# Fitting a minibinder to a MarR family regulator

How do you bind a surface that mixes charges of both signs with nonpolar groups? This site on a MarR family DNA-binding transcriptional regulator from Methanobrevibacter offers a run of arginines, an acidic stretch, and a region where aromatic rings lie among polar side chains. Any charge buried here gives up water and needs a partner in return.

Target sequence: MSDEYFQAIKENSPVIAWIHNISLNQQKYMKSKIRGYDFGHNVRYLMFVYDNPDCSQEDLVNMFCQSKGNIAKILKKFEDDGYIKREINPKNRRKYMLNTTDKANKLIPQFRKISREWEREVGLTDDDEEFVERLKEIAVKGMKVAGD

Starting minibinder, 93 residues: GKTAAELLIEHLEDFRDRGIAGELNWDKIDEFEDKFYELFHEFMKENKNFSMKRGQEVIFIAADMFRRARTGSLSPEQAREYVDKAVKIIRQQ

In silico complex, binder last:
């Protein structure tokens, strides 16, 4: 009975529900493998700062198309938790330079490693090149339909 | 010493050469990718004028190369193409 109900849900769910479930399950996997993991999708901002030393808050706002207030709140929490540090930009004293701390630098390789392990376990590392390209196309078209 | 750019380029070229020689497995590819991000981080720190857009392109090229290598879908010819493209971007200052 529960199996029949589950199958009906699977067959009738819209595509976006599956994408959402995949994303949530991936984050649950990260939490199960990394002690103290509580970043959710905000981990992407931490990774951006790691990849772009001395970046500014404005760089994140522009890259992720998020509100300045939302980005500021997330960066404040990362700073308070010891993952990011701020320094006044010597070339523009009205701006801060952002960098990851040693605490974050120890965790980031684990985030990448565990994310790759998840892809392997769910089969994303098989020869699914067309599938990956189709996902990229949908993401780009989705931005255009939403008005950038 | 060598610059961060030279170390990053040498790392990518070493990966290419080992892949052509058939010397890579999943664990070694994983180690190469982890080291790539570390070297890339240092490269961006040493090269203040290197654009974030170009930096992101290098990351995307390398990550796609490593993914294809892990799945067994990276030919020696593709390894050369990926590495040559990434190195070209890294050298554009």

All structures and binding effects in this document come from computation rather than measurement. Each step compares one mutation with the working design, the best variant up to that point.

## Step 1: E33W

Does the E33W variant bind the target less or more avidly than the starting design?

Prediction: Far less avidly. E33, on binder helix 2, lies against target R116 and forms a salt bridge with it. The tryptophan variant cannot be placed reliably on the target, so its contacts are unknown. Lost charge pairing and added bulk are both plausible causes. E33 stays.

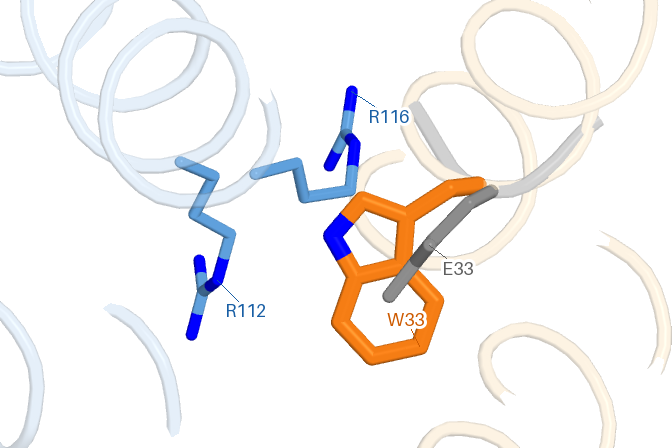
E33W laid onto the starting design's pose, with the old side chain gray, the new one orange, and target R112 and R116 blue. The close-ups each come from a single predicted structure, whose polar contacts are dashed; some don't hold up in repeat predictions, and the text doesn't count them.

## Step 2: D30A

Does D30A strengthen binding to the target?

Prediction: Yes, greatly. On binder helix 2, D30 forms salt bridges with target K113 and R116, whereas alanine simply rests against R116. Elsewhere, binder W26, Q56 and R70 gain contacts with target R116, M63 and E119, respectively. A small, uncharged side chain may let the surfaces settle together in a way that outweighs the lost ion pairs. D30A joins the working design.

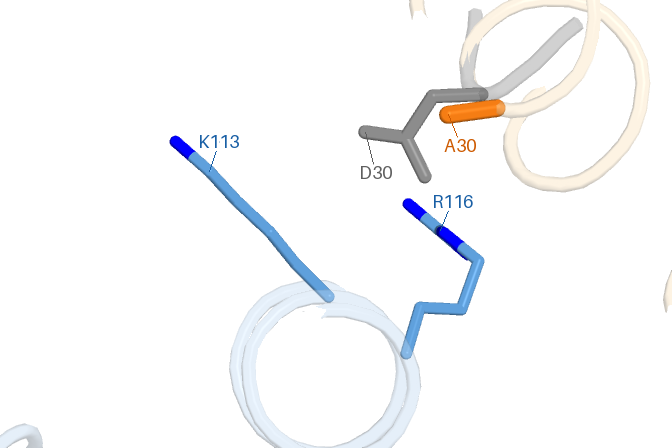
D30A with target K113 and R116.

## Step 3: F40H

Does F40H cost us anything in binding?

Prediction: No, it gains binding. F40, on binder helix 2, presses against target D51, which histidine only grazes. Binder Q56 also shifts from target M63 to F48. Taking a nonpolar ring away from a carboxylate may leave that charge better hydrated. F40H is carried forward.

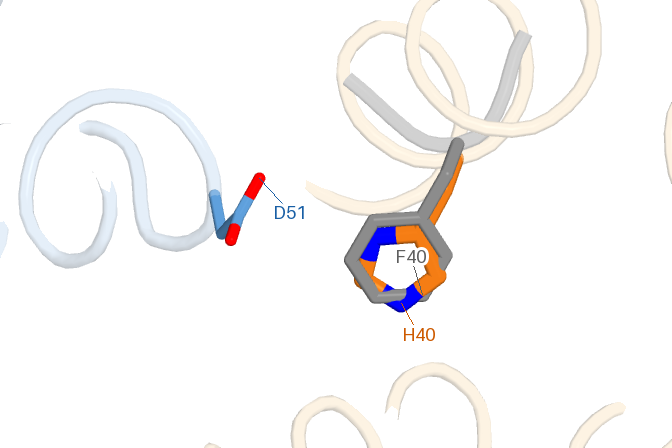
F40H with target D51.

## Step 4: N49E

If the working design acquires N49E, which way does binding move?

Prediction: Probably nowhere. Neither asparagine nor glutamate keeps a lasting hold on the target from this binder loop, so the added charge presumably has little to act on. N49 stays.

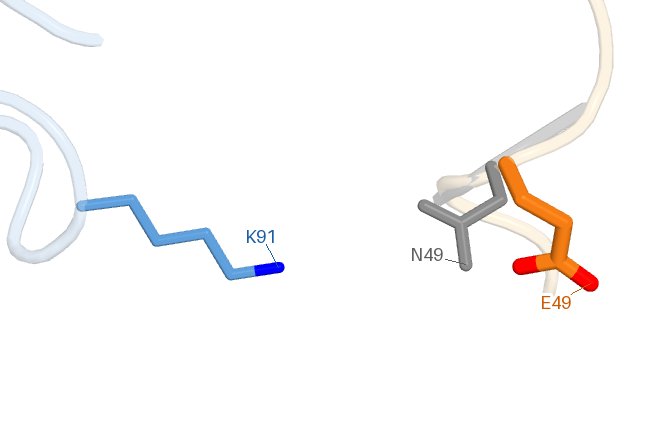
N49E with target K91.

## Step 5: Q56T

Does the Q56T variant bind less or more avidly than the working design?

Prediction: About equally avidly. Q56, on binder helix 3, touches target F48 and hydrogen-bonds to target N52. The shorter threonine gives up both and just brushes target M63, which suggests that those contacts add little overall. Q56 stays.

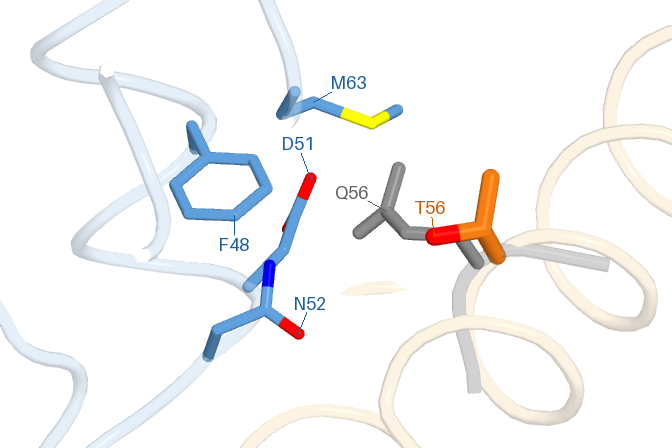
Q56T with target F48, D51, N52 and M63.

## Step 6: D64E

Does D64E strengthen binding?

Prediction: No, binding stays about the same. D64, on binder helix 3, pairs with target K136 but sits near the negative E133. Glutamate keeps this mix of attraction and repulsion and also approaches target E129. The extra reach finds no new partner, and D64 stays.

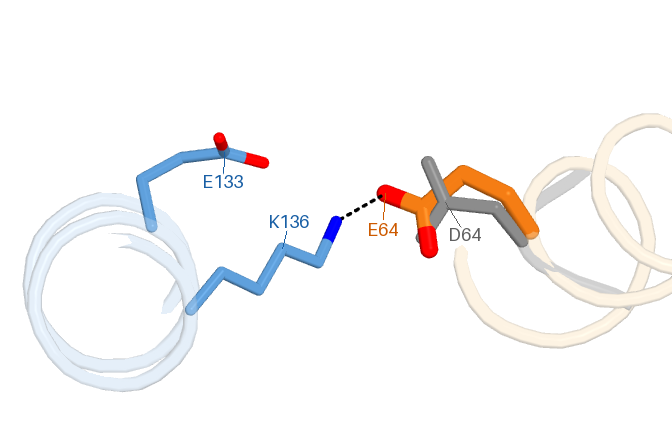
D64E with target E133 and K136.

## Step 7: R70G

Does R70G cost us anything in binding?

Prediction: Yes, a great deal. R70, on binder helix 3, forms a salt bridge with target E119 and lies along target R116 despite their shared charge. Glycine has no side chain to maintain either contact, and its flexibility may also loosen the helix. R70 stays.

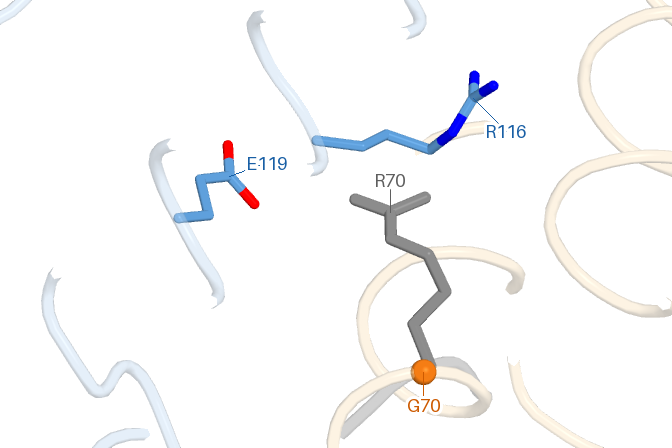
R70G with target R116 and E119.

## Step 8: W26E

Suppose the working design acquires W26E: where does binding go?

Prediction: Downward, most likely. W26, on binder helix 2, lies against target R116 and R120. Glutamate instead makes a salt bridge with R120, while binder A30 loses touch with R116 and binder T71 gains contact with target D126. A broad aromatic face seems to suit these arginines better than an ion pair does. W26 stays.

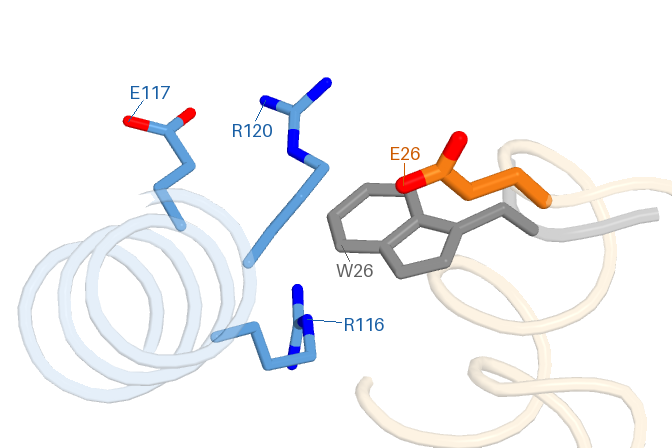
W26E with target R116, E117 and R120.

## Step 9: R70D

Is the R70D variant a less or more avid binder than the working design?

Prediction: Less avid. Aspartate trades the arginine's contacts with target E119 and R116 for a salt bridge to target R120. Binder W26, A30 and D34 all lose their contacts with R116 too. The new pairing apparently cannot make up for disturbing that cluster, and R70 stays.

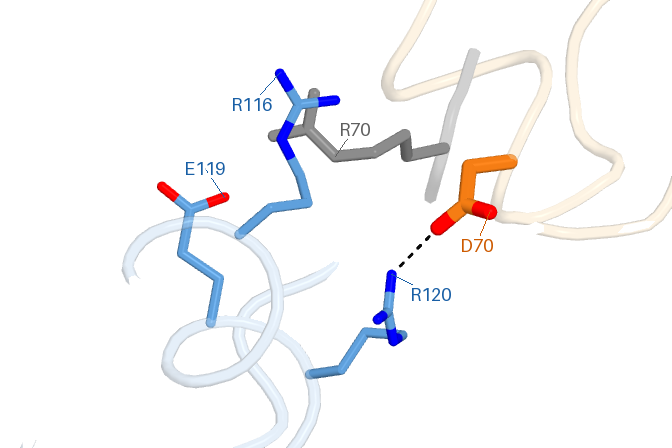
R70D with target R116, E119 and R120.

## Step 10: D64R

Does D64R tighten the binder's hold on the target?

Prediction: No, it stays about the same. The aspartate's attraction to target K136 and repulsion from E133 both vanish, and arginine finds no stable partner. Binder R67 switches its salt bridge from target E129 to D126, binder R68 loses its bridge to E133, and binder T71 gains a hydrogen bond to target D127. These changes may roughly cancel. D64 stays.

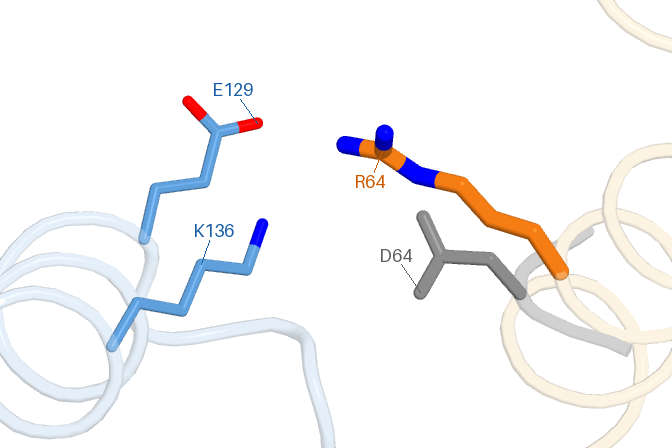
D64R with target E129 and K136.

## Step 11: T71K

Does T71K carry a cost in binding?

Prediction: Yes, binding weakens. T71, on binder helix 3, sits against target T125. Lysine keeps that contact and adds a salt bridge to target E129, but binder Q56 leaves target F48, and binder D64 moves away from target E133 and K136. The longer side chain may nudge the helix out of position. T71 stays.

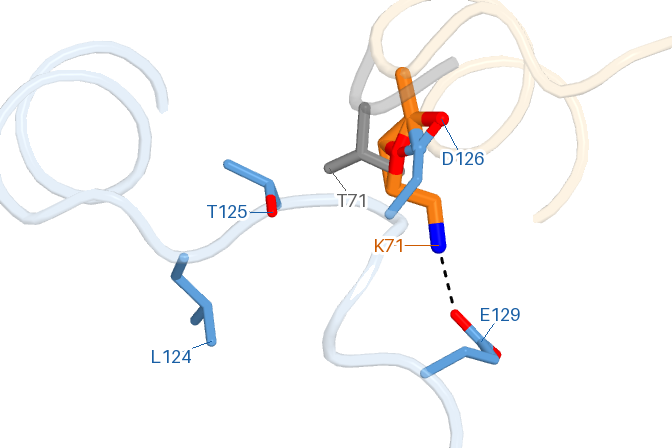
T71K with target L124, T125, D126 and E129.

## Step 12: R67E

With R67E in the working design, which direction would binding take?

Prediction: Sharply downward, most likely. R67, on binder helix 3, pairs with target E129, although the target's positive K136 is close by. Glutamate loses that bridge and lands near target E119. Replacing attraction with repulsion probably explains the drop. R67 stays.

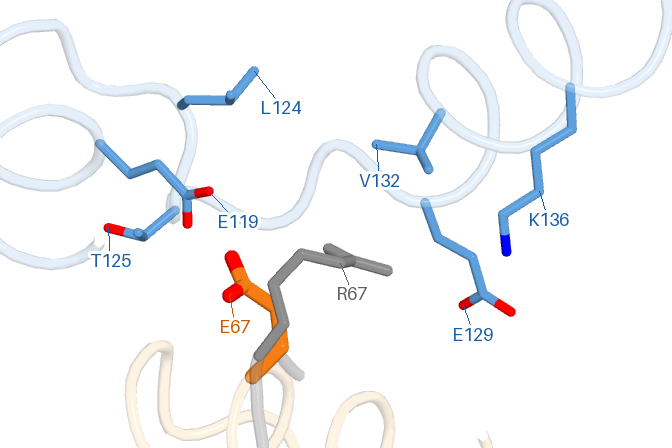
R67E with target E119, L124, T125, E129, V132 and K136.

## Step 13: M52I

Does the M52I variant bind less or more avidly than the working design?

Prediction: More avidly. M52, on binder helix 3, nestles against target F48, N52, C55 and D59. Isoleucine keeps all but C55, so the contacts alone do not explain the gain. A stiffer, branched side chain may give up less freedom on binding. M52I joins the working design.

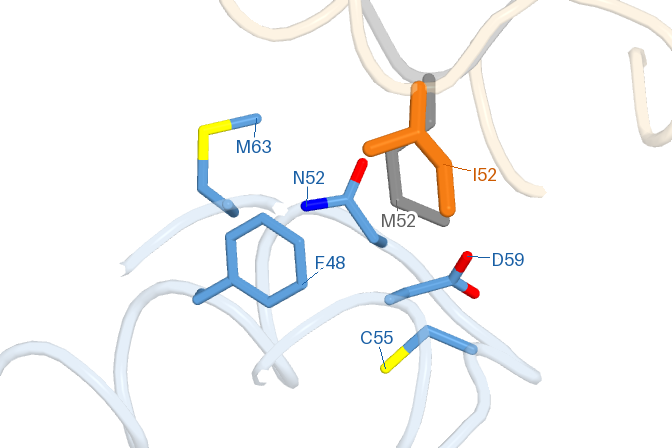
M52I with target F48, N52, C55, D59 and M63.

## Step 14: H41D

Does H41D strengthen binding?

Prediction: No, binding gets far weaker. H41, on binder helix 2, hydrogen-bonds to the backbone of target Y50 and sets its ring against Y50 and P53. Aspartate scarcely reaches either residue. Farther off, binder D64 draws away from target E133, and binder R68 stops leaning on target E129. Losing both the ring's fit and its hydrogen bond is the likely cause. H41 stays.

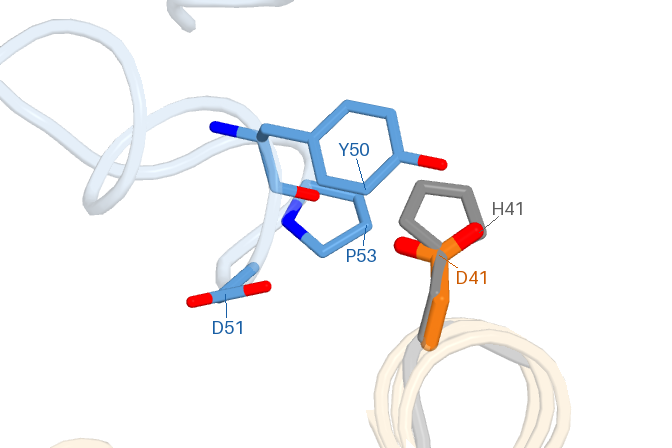
H41D with target Y50, D51 and P53.

## Step 15: K48R

Does K48R cost us anything in binding?

Prediction: No cost; binding holds about level. K48, in a binder loop, forms a salt bridge with target D54. Arginine preserves it and also lies against D54, so either positive side chain appears adequate. K48 stays.

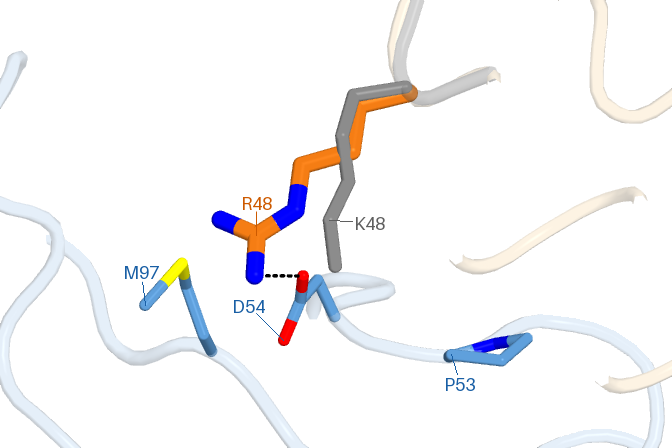
K48R with target P53, D54 and M97.

## D30A+F40H+M52I

The best design of the series carries D30A+F40H+M52I. It is predicted to bind far better than the start, and its interface is modelled with confidence.

Final sequence: GKTAAELLIEHLEDFRDRGIAGELNWDKIAEFEDKFYELHHEFMKENKNFSIKRGQEVIFIAADMFRRARTGSLSPEQAREYVDKAVKIIRQQ

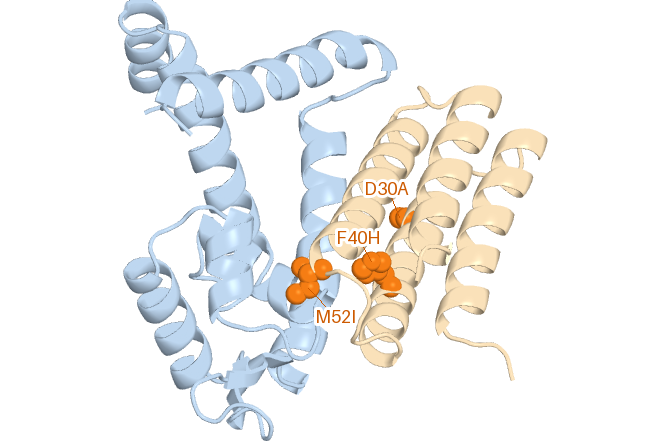
The whole final complex, with the target pale blue, the binder pale orange, and the side chains changed by D30A+F40H+M52I as orange spheres.

## What this target wants from a binder

Around target R116 and R120, the predictions favor a combination of binder side chains: a broad aromatic at 26, a small uncharged residue at 30, glutamate at 33, and an arginine at 70 that reaches target E119. Facing target T125 to E129, they favor a positive charge at binder position 67 and compact threonine over lysine at 71.

Along target F48 to P53, they favor histidine at binder position 41 for its ring and hydrogen bond, histidine over phenylalanine at 40, and branched, nonpolar isoleucine at 52. Binder positions 48, 49, 56 and 64 tolerate the mutations tried.

The predictions argue against acidic side chains at binder positions 26, 30, 41, 67 and 70, tryptophan at 33, and glycine at 70. They also caution against judging a mutation by its salt bridge alone: W26E, R70D and T71K each make a new one, yet each loses contacts elsewhere and is expected to bind more weakly.